Researcher: The target is the SET domain of the zebrafish histone-lysine N-methyltransferase PRDM9: QGLVIGRSSISHAGLGVFNQGQTVPLGMHFGPFDGEEISEEKALDSANSWVICRGNNQYSYIDAEKDTHSNWMKFVVCSRSETEQNLVAFQQNGRILFRCCRPISPGQEFRVWYA

The starting design is a 74-residue minibinder: GIRVDPEAFERLEPSQQRVIRRLIRRVEKFAKPNPAAANNLLASARSALRDVARRDPDLQRALDQIADQTREMM

Modelled complex:
């Protein structure tokens, strides 16, 4: 415990996730991002879904709209540039993970981007 | 609408073409009314395609073109 959800410092992003605990060290992993598998057709209308690499050029979609099929990671905002990110999103074995790429001090907002 | 290099797109694997087409449609839908969602969709696609795009300049270019044009729409 050490995460709090609040109003994001990024304009028009809604909610965000803030570190309220100890500094998150470089290289720490979070995950997996939780979601419900949905069809490609449902994914077209979903604001809160992610495409998943299943390997061998196979892809599927998960949706985090329902609280019963999601976790706190859906509230982590995407940064607007590489200079603002402190988490990198990546996928391993069909799971979405966030890896800390810049230490996150208490009070700072989590901001994710990809490499 | 969002456009990517057609020759680069045609060289992609069919499943990657489908992800790219759907990404474009999803981003075009959300870029103005919900920019945060559009950014999430971009991050999702890039994370799913990261390893392949690192070795495939055509795929990386397509993803970059989508991201740049999405930012312009927002």
């Amino acid at each position: 415990q050490g995460l709090v959800i609040g109003r994001s410092s990024i304009s028009h992003a809604g909610l965000g996730v803030f570190n309220q605990g100890q500094t998150v060290p470089l290289g720490m992993h979070f995950g997996p991002f939780d979601g419900e598998e949905i069809s490609e057709e449902k994914a077209l209308d979903s604001a809160n879904s992610w495409v998943i690499c299943r390997g061998n050029n196979q892809y599927s979609y998960i949706d985090a709209e329902k609280d019963t099929h999601s976790n706190w990671m859906k509230f982590v905002v995407c940064s607007r540039s590489e200079t603002e990110q402190n988490l990198v999103a990546f996928q391993q074995n069909g799971r979405i993970l966030f890896r800390c790429c810049r230490p996150i001090s208490p009070g700072q907002e989590f901001r994710v981007w990809y490499a | 609408g969002i456009r990517v290099d057609p020759e680069a797109f045609e060289r992609l694997e069919p499943s990657q073409q489908r992800v790219i087409r759907r990404l474009i449609r999803r981003v075009e839908k959300f870029a103005k009314p919900n920019p945060a969602a559009a950014n999430n969709l971009l991050a999702s696609a890039r994370s799913a395609l990261r390893d392949v795009a690192r070795r495939d300049p055509d795929l990386q270019r397509a993803l970059d073109q989508i991201a740049d044009q999405t930012r312009e729409m927002m």

Where do they meet?

Modeller: All structures and outcomes here are computed, with no measurements behind them. Binder helix 2 runs along target Glu40, Leu44 and Asp45 and reaches Asn57 and Tyr59. Helix 3 lies against target Trp50, Val51, Ala89, Gln91, Trp113 and Tyr114. Each variant is built on and compared with the best design so far, the template. Its edits carry forward only if it replaces that template.

Researcher: If Ser47Trp goes into the binder, is the complex more or less stable?

Modeller: Far less stable, by prediction. On helix 3, serine touches target Ala89 and hydrogen-bonds to Gln91. Tryptophan bonds to the Ala89 backbone instead and spreads over Phe90, Gln91 and Tyr114. Despite the added contacts, the ring is probably too bulky here.

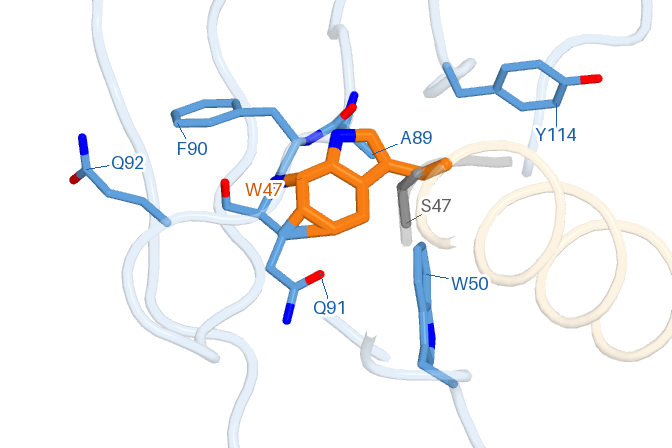
Ser47Trp, with the old side chain gray, the new one orange, and target residues including Ala89, Phe90, Gln91 and Tyr114 blue. Each close-up shows one of several predicted models, with close polar atoms joined by dashes; the text follows the consensus of the predictions, so the two can differ.

Researcher: How would you categorise Arg22Lys + Phe30Leu?

Modeller: Affinity-reducing, in the model. On helix 2, Lys22 loses arginine's salt bridge to target Glu40. Phe30 covers target Asp45, Ser46 and Ala47, whereas leucine reaches only Ala47. Either loss could be responsible.

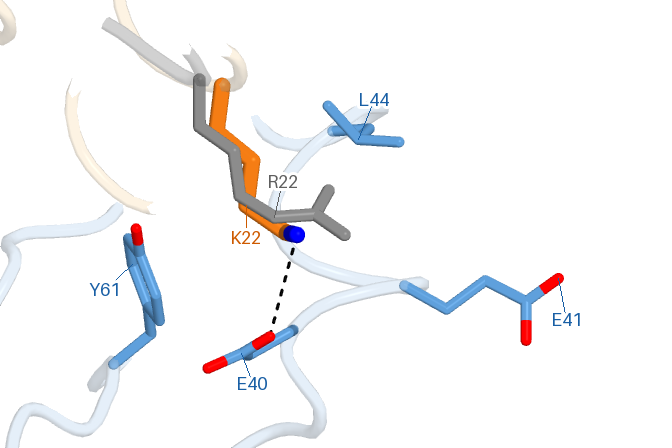
Arg22Lys beside target Glu40, Leu44 and Tyr61.

Researcher: What do you anticipate from Arg26Lys + Ala36Val?

Modeller: A decline in predicted binding. Arg26, on helix 2, hydrogen-bonds to the backbone of target Ala43 and Ser49. Lysine keeps a bond to the Ser49 side chain but loses those backbone links and the contact with Tyr61. On helix 3, Val36 gains packing against target Ala13, apparently without compensating.

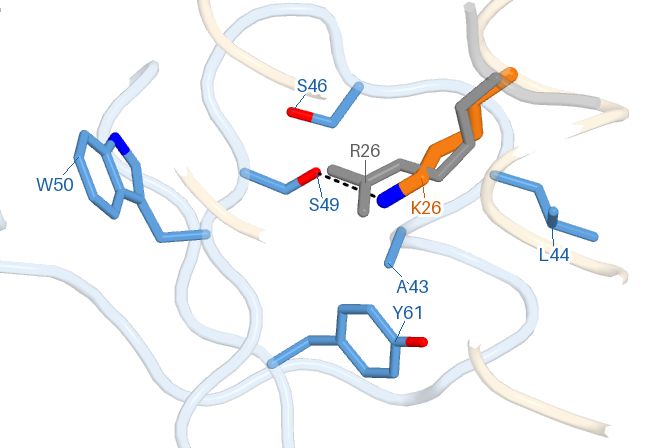
Arg26Lys among target Ala43, Leu44, Ser49 and Tyr61.

Researcher: Should I prioritize Arg18Ala + Arg26Lys?

Modeller: No, binding is expected to fall. Ala18 gives up a salt bridge from helix 2 to target Glu40, and Lys22's neighbour along that helix is not involved: the other edit, Lys26, keeps only its contact with target Leu44. Both variants containing Lys26 decline, which casts suspicion on it, though neither isolates it.

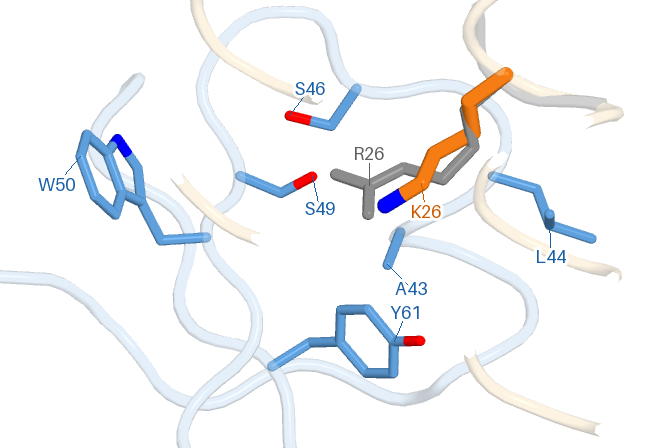
Arg26Lys with target Leu44, Ser46 and Ser49.

Researcher: Would Gln16Thr + Ala48Leu make the complex more or less stable?

Modeller: Much less stable, as modelled. Ala48, on helix 3, rests against target Val51. Leucine instead meets Phe90, Gln91 and Ile96, and binder Ser44 loses its bond to the Val51 backbone, suggesting that the extra bulk displaces the helix. Thr16 also switches a helix 2 hydrogen bond from target Asn57 to Tyr59, so the cost may be shared.

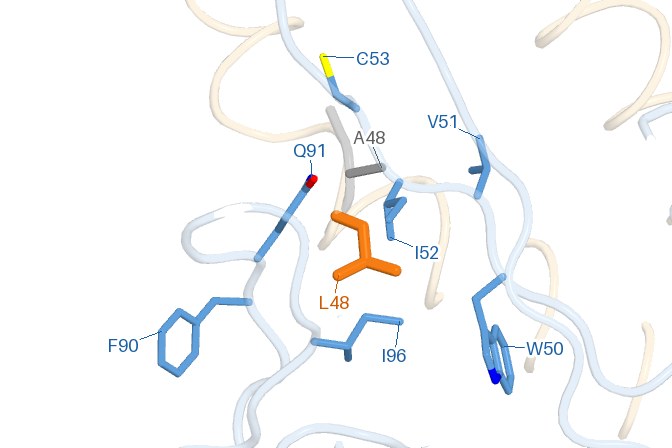
Ala48Leu amid target Val51, Phe90, Gln91 and Ile96.

Researcher: Which category fits Ala43Thr + Ala48Asn?

Modeller: Strongly affinity-reducing, by prediction. On helix 3, Thr43 adds target Cys78 and Tyr114 to alanine's contact with Trp113, and Asn48 bonds to the target Val51 backbone. Binder Ser47 trades its bond to Gln91 for the Ala89 backbone. Larger, polar groups may fit poorly on this close-packed face.

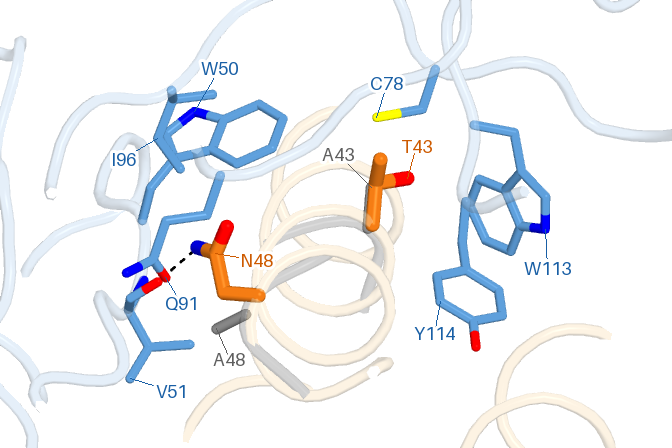
Ala48Asn and Ala43Thr with target Val51, Cys78, Trp113 and Tyr114.

Researcher: What would you expect of Leu42Met?

Modeller: Essentially no change in computed binding. This helix 3 leucine only grazes target Trp113 and Tyr114, and methionine finds no lasting contact, so little seems to be at stake.

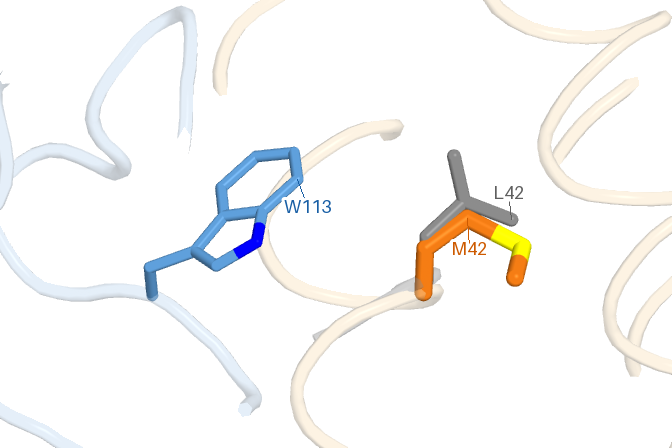
Leu42Met near target Trp113.

Researcher: Does Asn40Arg deserve priority?

Modeller: Yes, predicted binding rises, and this becomes the template. The helix 3 asparagine hardly reaches target Cys78. Arginine lies against it and hydrogen-bonds to the Ala47 backbone. Its length plausibly brings a donor within reach of that loop's carbonyl.

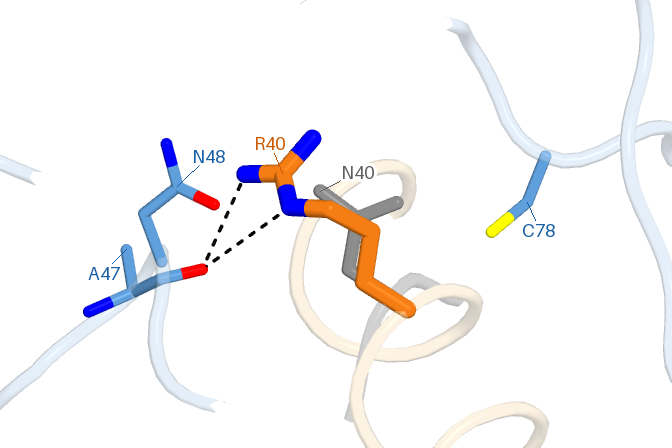
Asn40Arg beside target Ala47, Asn48 and Cys78.

Researcher: Is the complex more or less stable with Arg40Leu + Ala48Asp?

Modeller: Far less stable in the prediction, which yields no reliable arrangement to read contacts from. Leucine's side chain cannot make arginine's bond to target Ala47, and aspartate would put a charge against hydrophobic Val51. Both explanations are inferences.

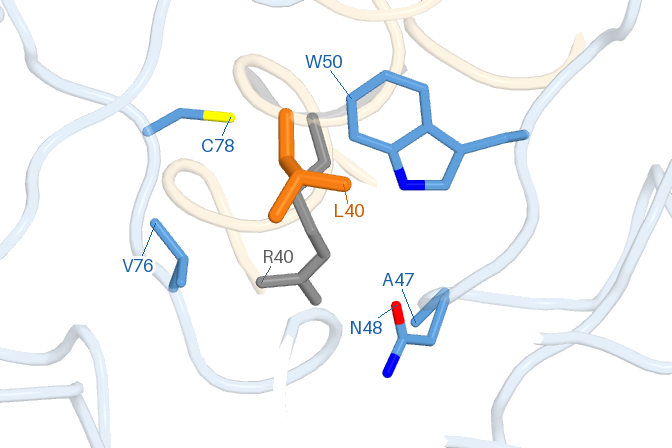
Arg40Leu, laid onto the earlier design's pose, with target Ala47, Trp50 and Cys78.

Researcher: How do you classify Arg18Leu + Ser47Thr?

Modeller: Affinity-neutral, as computed. Leu18 drops the salt bridge to target Glu40. Thr47 loses the bond to target Gln91 but keeps Ala89 and adds Phe90. Neither polar contact appears indispensable, although gains and losses could be cancelling.

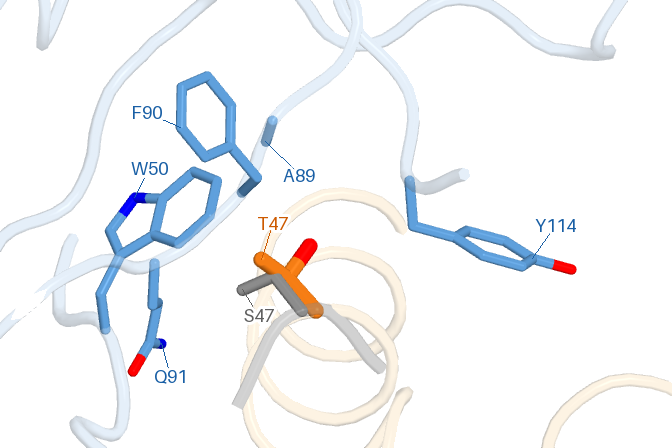
Ser47Thr next to target Ala89, Phe90 and Gln91.

Researcher: What outcome do you anticipate for Leu42Pro + Ser44Leu?

Modeller: A large decline in modelled binding. Ser44, on helix 3, sits against target Trp50 and bonds to the Val51 backbone. Leucine loses both and meets Ile96. Pro42 makes no lasting contact where leucine brushed target Trp113, and proline, lacking a backbone NH, may distort the helix.

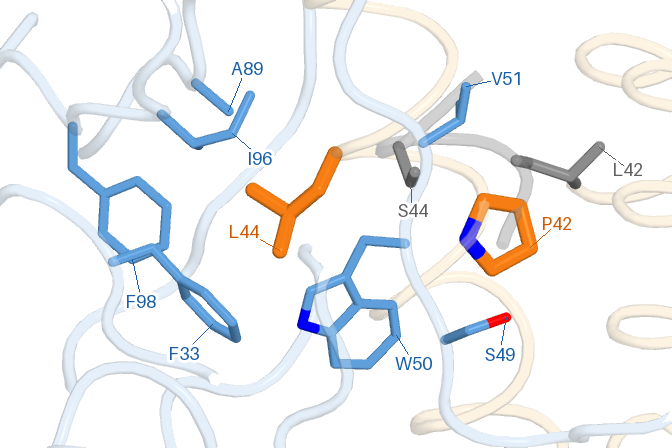
Ser44Leu and Leu42Pro with target Trp50, Val51 and Ile96.

Researcher: Should Gln16Asn + Phe30Glu be high on my list?

Modeller: No, predicted binding falls. Asn16 bonds to target Tyr59 in place of Asn57. Glu30 abandons nearly all of phenylalanine's packing across target Asp45 to Ala47, and binder Ala37 loses Ala47 too. An acid near Asp45 may be a poor substitute for a broad ring.

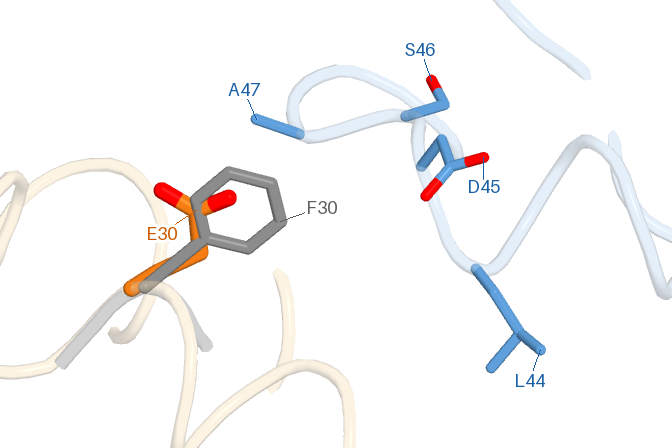
Phe30Glu alongside target Asp45, Ser46 and Ala47.

Researcher: What happens to the stability of the complex with Arg25Phe + Ala45Arg?

Modeller: It is predicted to drop sharply. Phe25, on helix 2, touches target Leu44 as arginine does. On helix 3, Ala45 scarcely meets target Val51, while arginine presses against it and bonds to Tyr61. Binder Ser15 loses its packing against target Asn57 and Tyr59, so accommodating the pair may shift the binder.

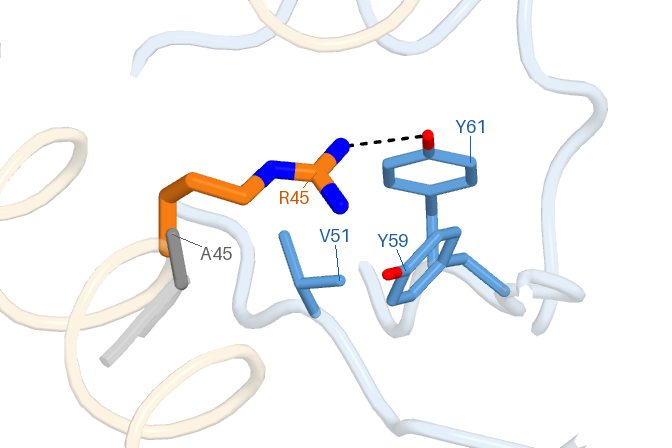
Ala45Arg near target Val51, Tyr59 and Tyr61.

Researcher: How would you categorise Ser44Met?

Modeller: Affinity-reducing, in the model. Methionine keeps target Trp50 and adds Ala89, but forfeits the bond to the Val51 backbone, while binder Ser47 loses its bond to Gln91. This single edit suggests that a small hydroxyl suits the strand better than added hydrophobic bulk.

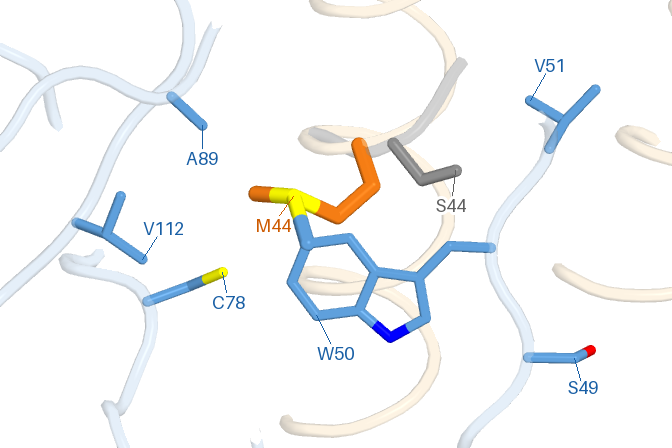
Ser44Met among target Trp50, Val51 and Ala89.

Researcher: What would Arg26Tyr do to binding?

Modeller: Essentially nothing, by prediction. Tyrosine lies across target Ala43, Leu44 and Ser46, replacing arginine's hydrogen bonds with one to the Ser46 backbone. Elsewhere, binder Leu41 gains packing while binder Arg40 and Ala43 lose some. It looks like an even trade.

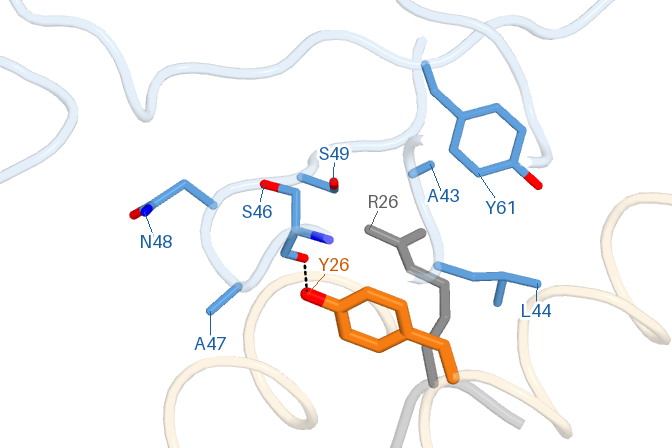
Arg26Tyr with target Ala43, Leu44 and Ser46.

Researcher: Should I prioritize Arg26Gln + Asn39Arg?

Modeller: Yes, computed binding rises, and both edits enter the template. Gln26 retains bonds to the target Ala43 backbone and the Ser49 side chain. On helix 3, Arg39 settles against target Arg80 and Trp113, which asparagine only skims. That packing may help despite the like charges, but neither edit is tested alone.

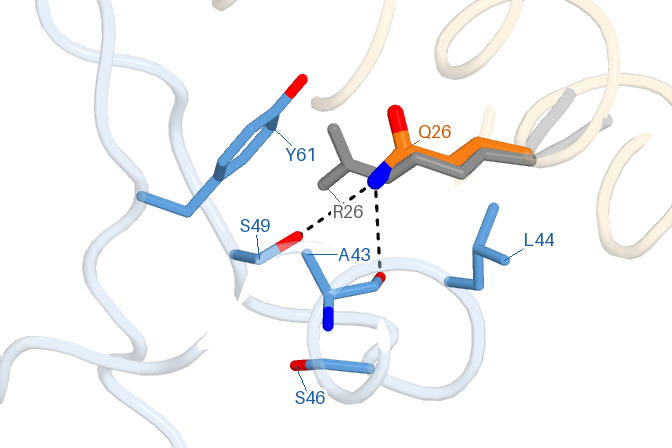
Arg26Gln beside target Ala43, Leu44 and Ser49.

Researcher: With Arg22Thr + Leu41His, is the complex more or less stable?

Modeller: More stable, as modelled, making this the template. Thr22 replaces the salt bridge to target Glu40 with a hydrogen bond and contacts Leu44 and Tyr61. On helix 3, His41 bonds to the backbone of target Ser46, which leucine hardly reaches. Binder Gln26 loses its bond to Ser49, but Lys29 and Arg40 gain packing against target Asp45 and Trp50, respectively. The credit belongs to the pair.

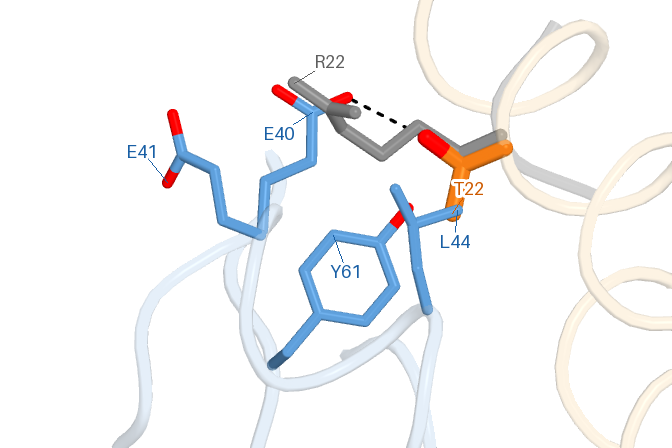
Arg22Thr with target Glu40, Leu44 and Tyr61.

Researcher: Which category does Arg46Glu fall into?

Modeller: Affinity-neutral by prediction, so the template stands. Either side chain reaches from helix 3 to lie against target Tyr114, and binder Arg50 gains a bond to the target Ala89 backbone. Charge seems to matter little at position 46.

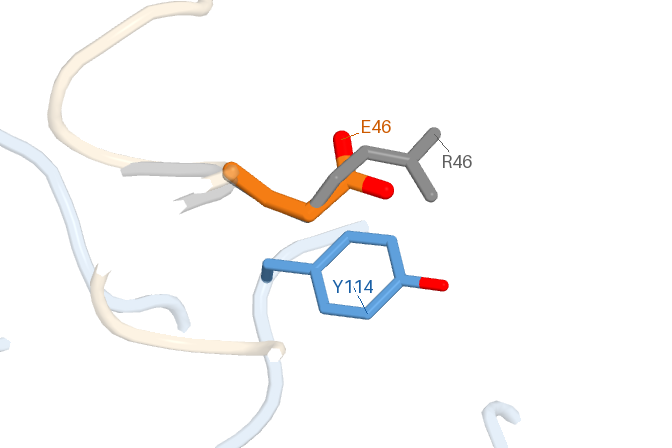
Arg46Glu next to target Tyr114.

Researcher: Which design comes out best overall?

Modeller: The one carrying Arg22Thr + Arg26Gln + Asn39Arg + Asn40Arg + Leu41His. It is predicted to bind far better than the start, with a confidently modelled interface. Its sequence is: GIRVDPEAFERLEPSQQRVIRTLIRQVEKFAKPNPAAARRHLASARSALRDVARRDPDLQRALDQIADQTREMM

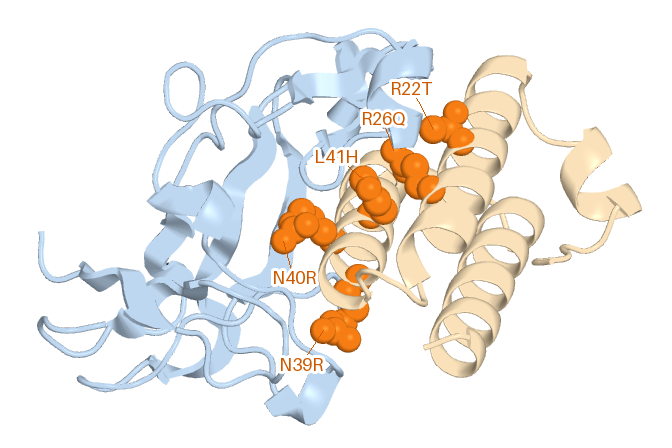
The whole final complex, with the target pale blue, the binder pale orange and the side chains that differ from the start as orange spheres.

Researcher: What does this target want from a binder?

Modeller: The predictions favor small side chains where helix 3 meets the target's strands: Ser44 against Trp50 and the Val51 backbone, Ala48 against Val51, and serine or threonine at 47 beside Ala89. They disfavor bulk at 44 and 47. Enlarging binder Ala43, Ala45 or Ala48, or putting proline in this helix, also looks risky, though that evidence comes from paired edits.

Toward the target's loops, they favor reach and hydrogen-bond donors: Arg40 to the Ala47 backbone most clearly, with His41 to the Ser46 backbone and Arg39 against Arg80 and Trp113 supported as parts of pairs.

On helix 2, they favor Phe30 across target Asp45 to Ala47, a residue at 22 that bonds to target Glu40, and one at 26 that bonds to the target backbone, as glutamine, arginine and tyrosine do and lysine does not. Binder Ser15, Gln16 and Val19 hold the region around target Asn57 and Tyr59. Binder positions 18, 42 and 46 appear more forgiving, accepting leucine, methionine and glutamate, respectively, with little predicted change.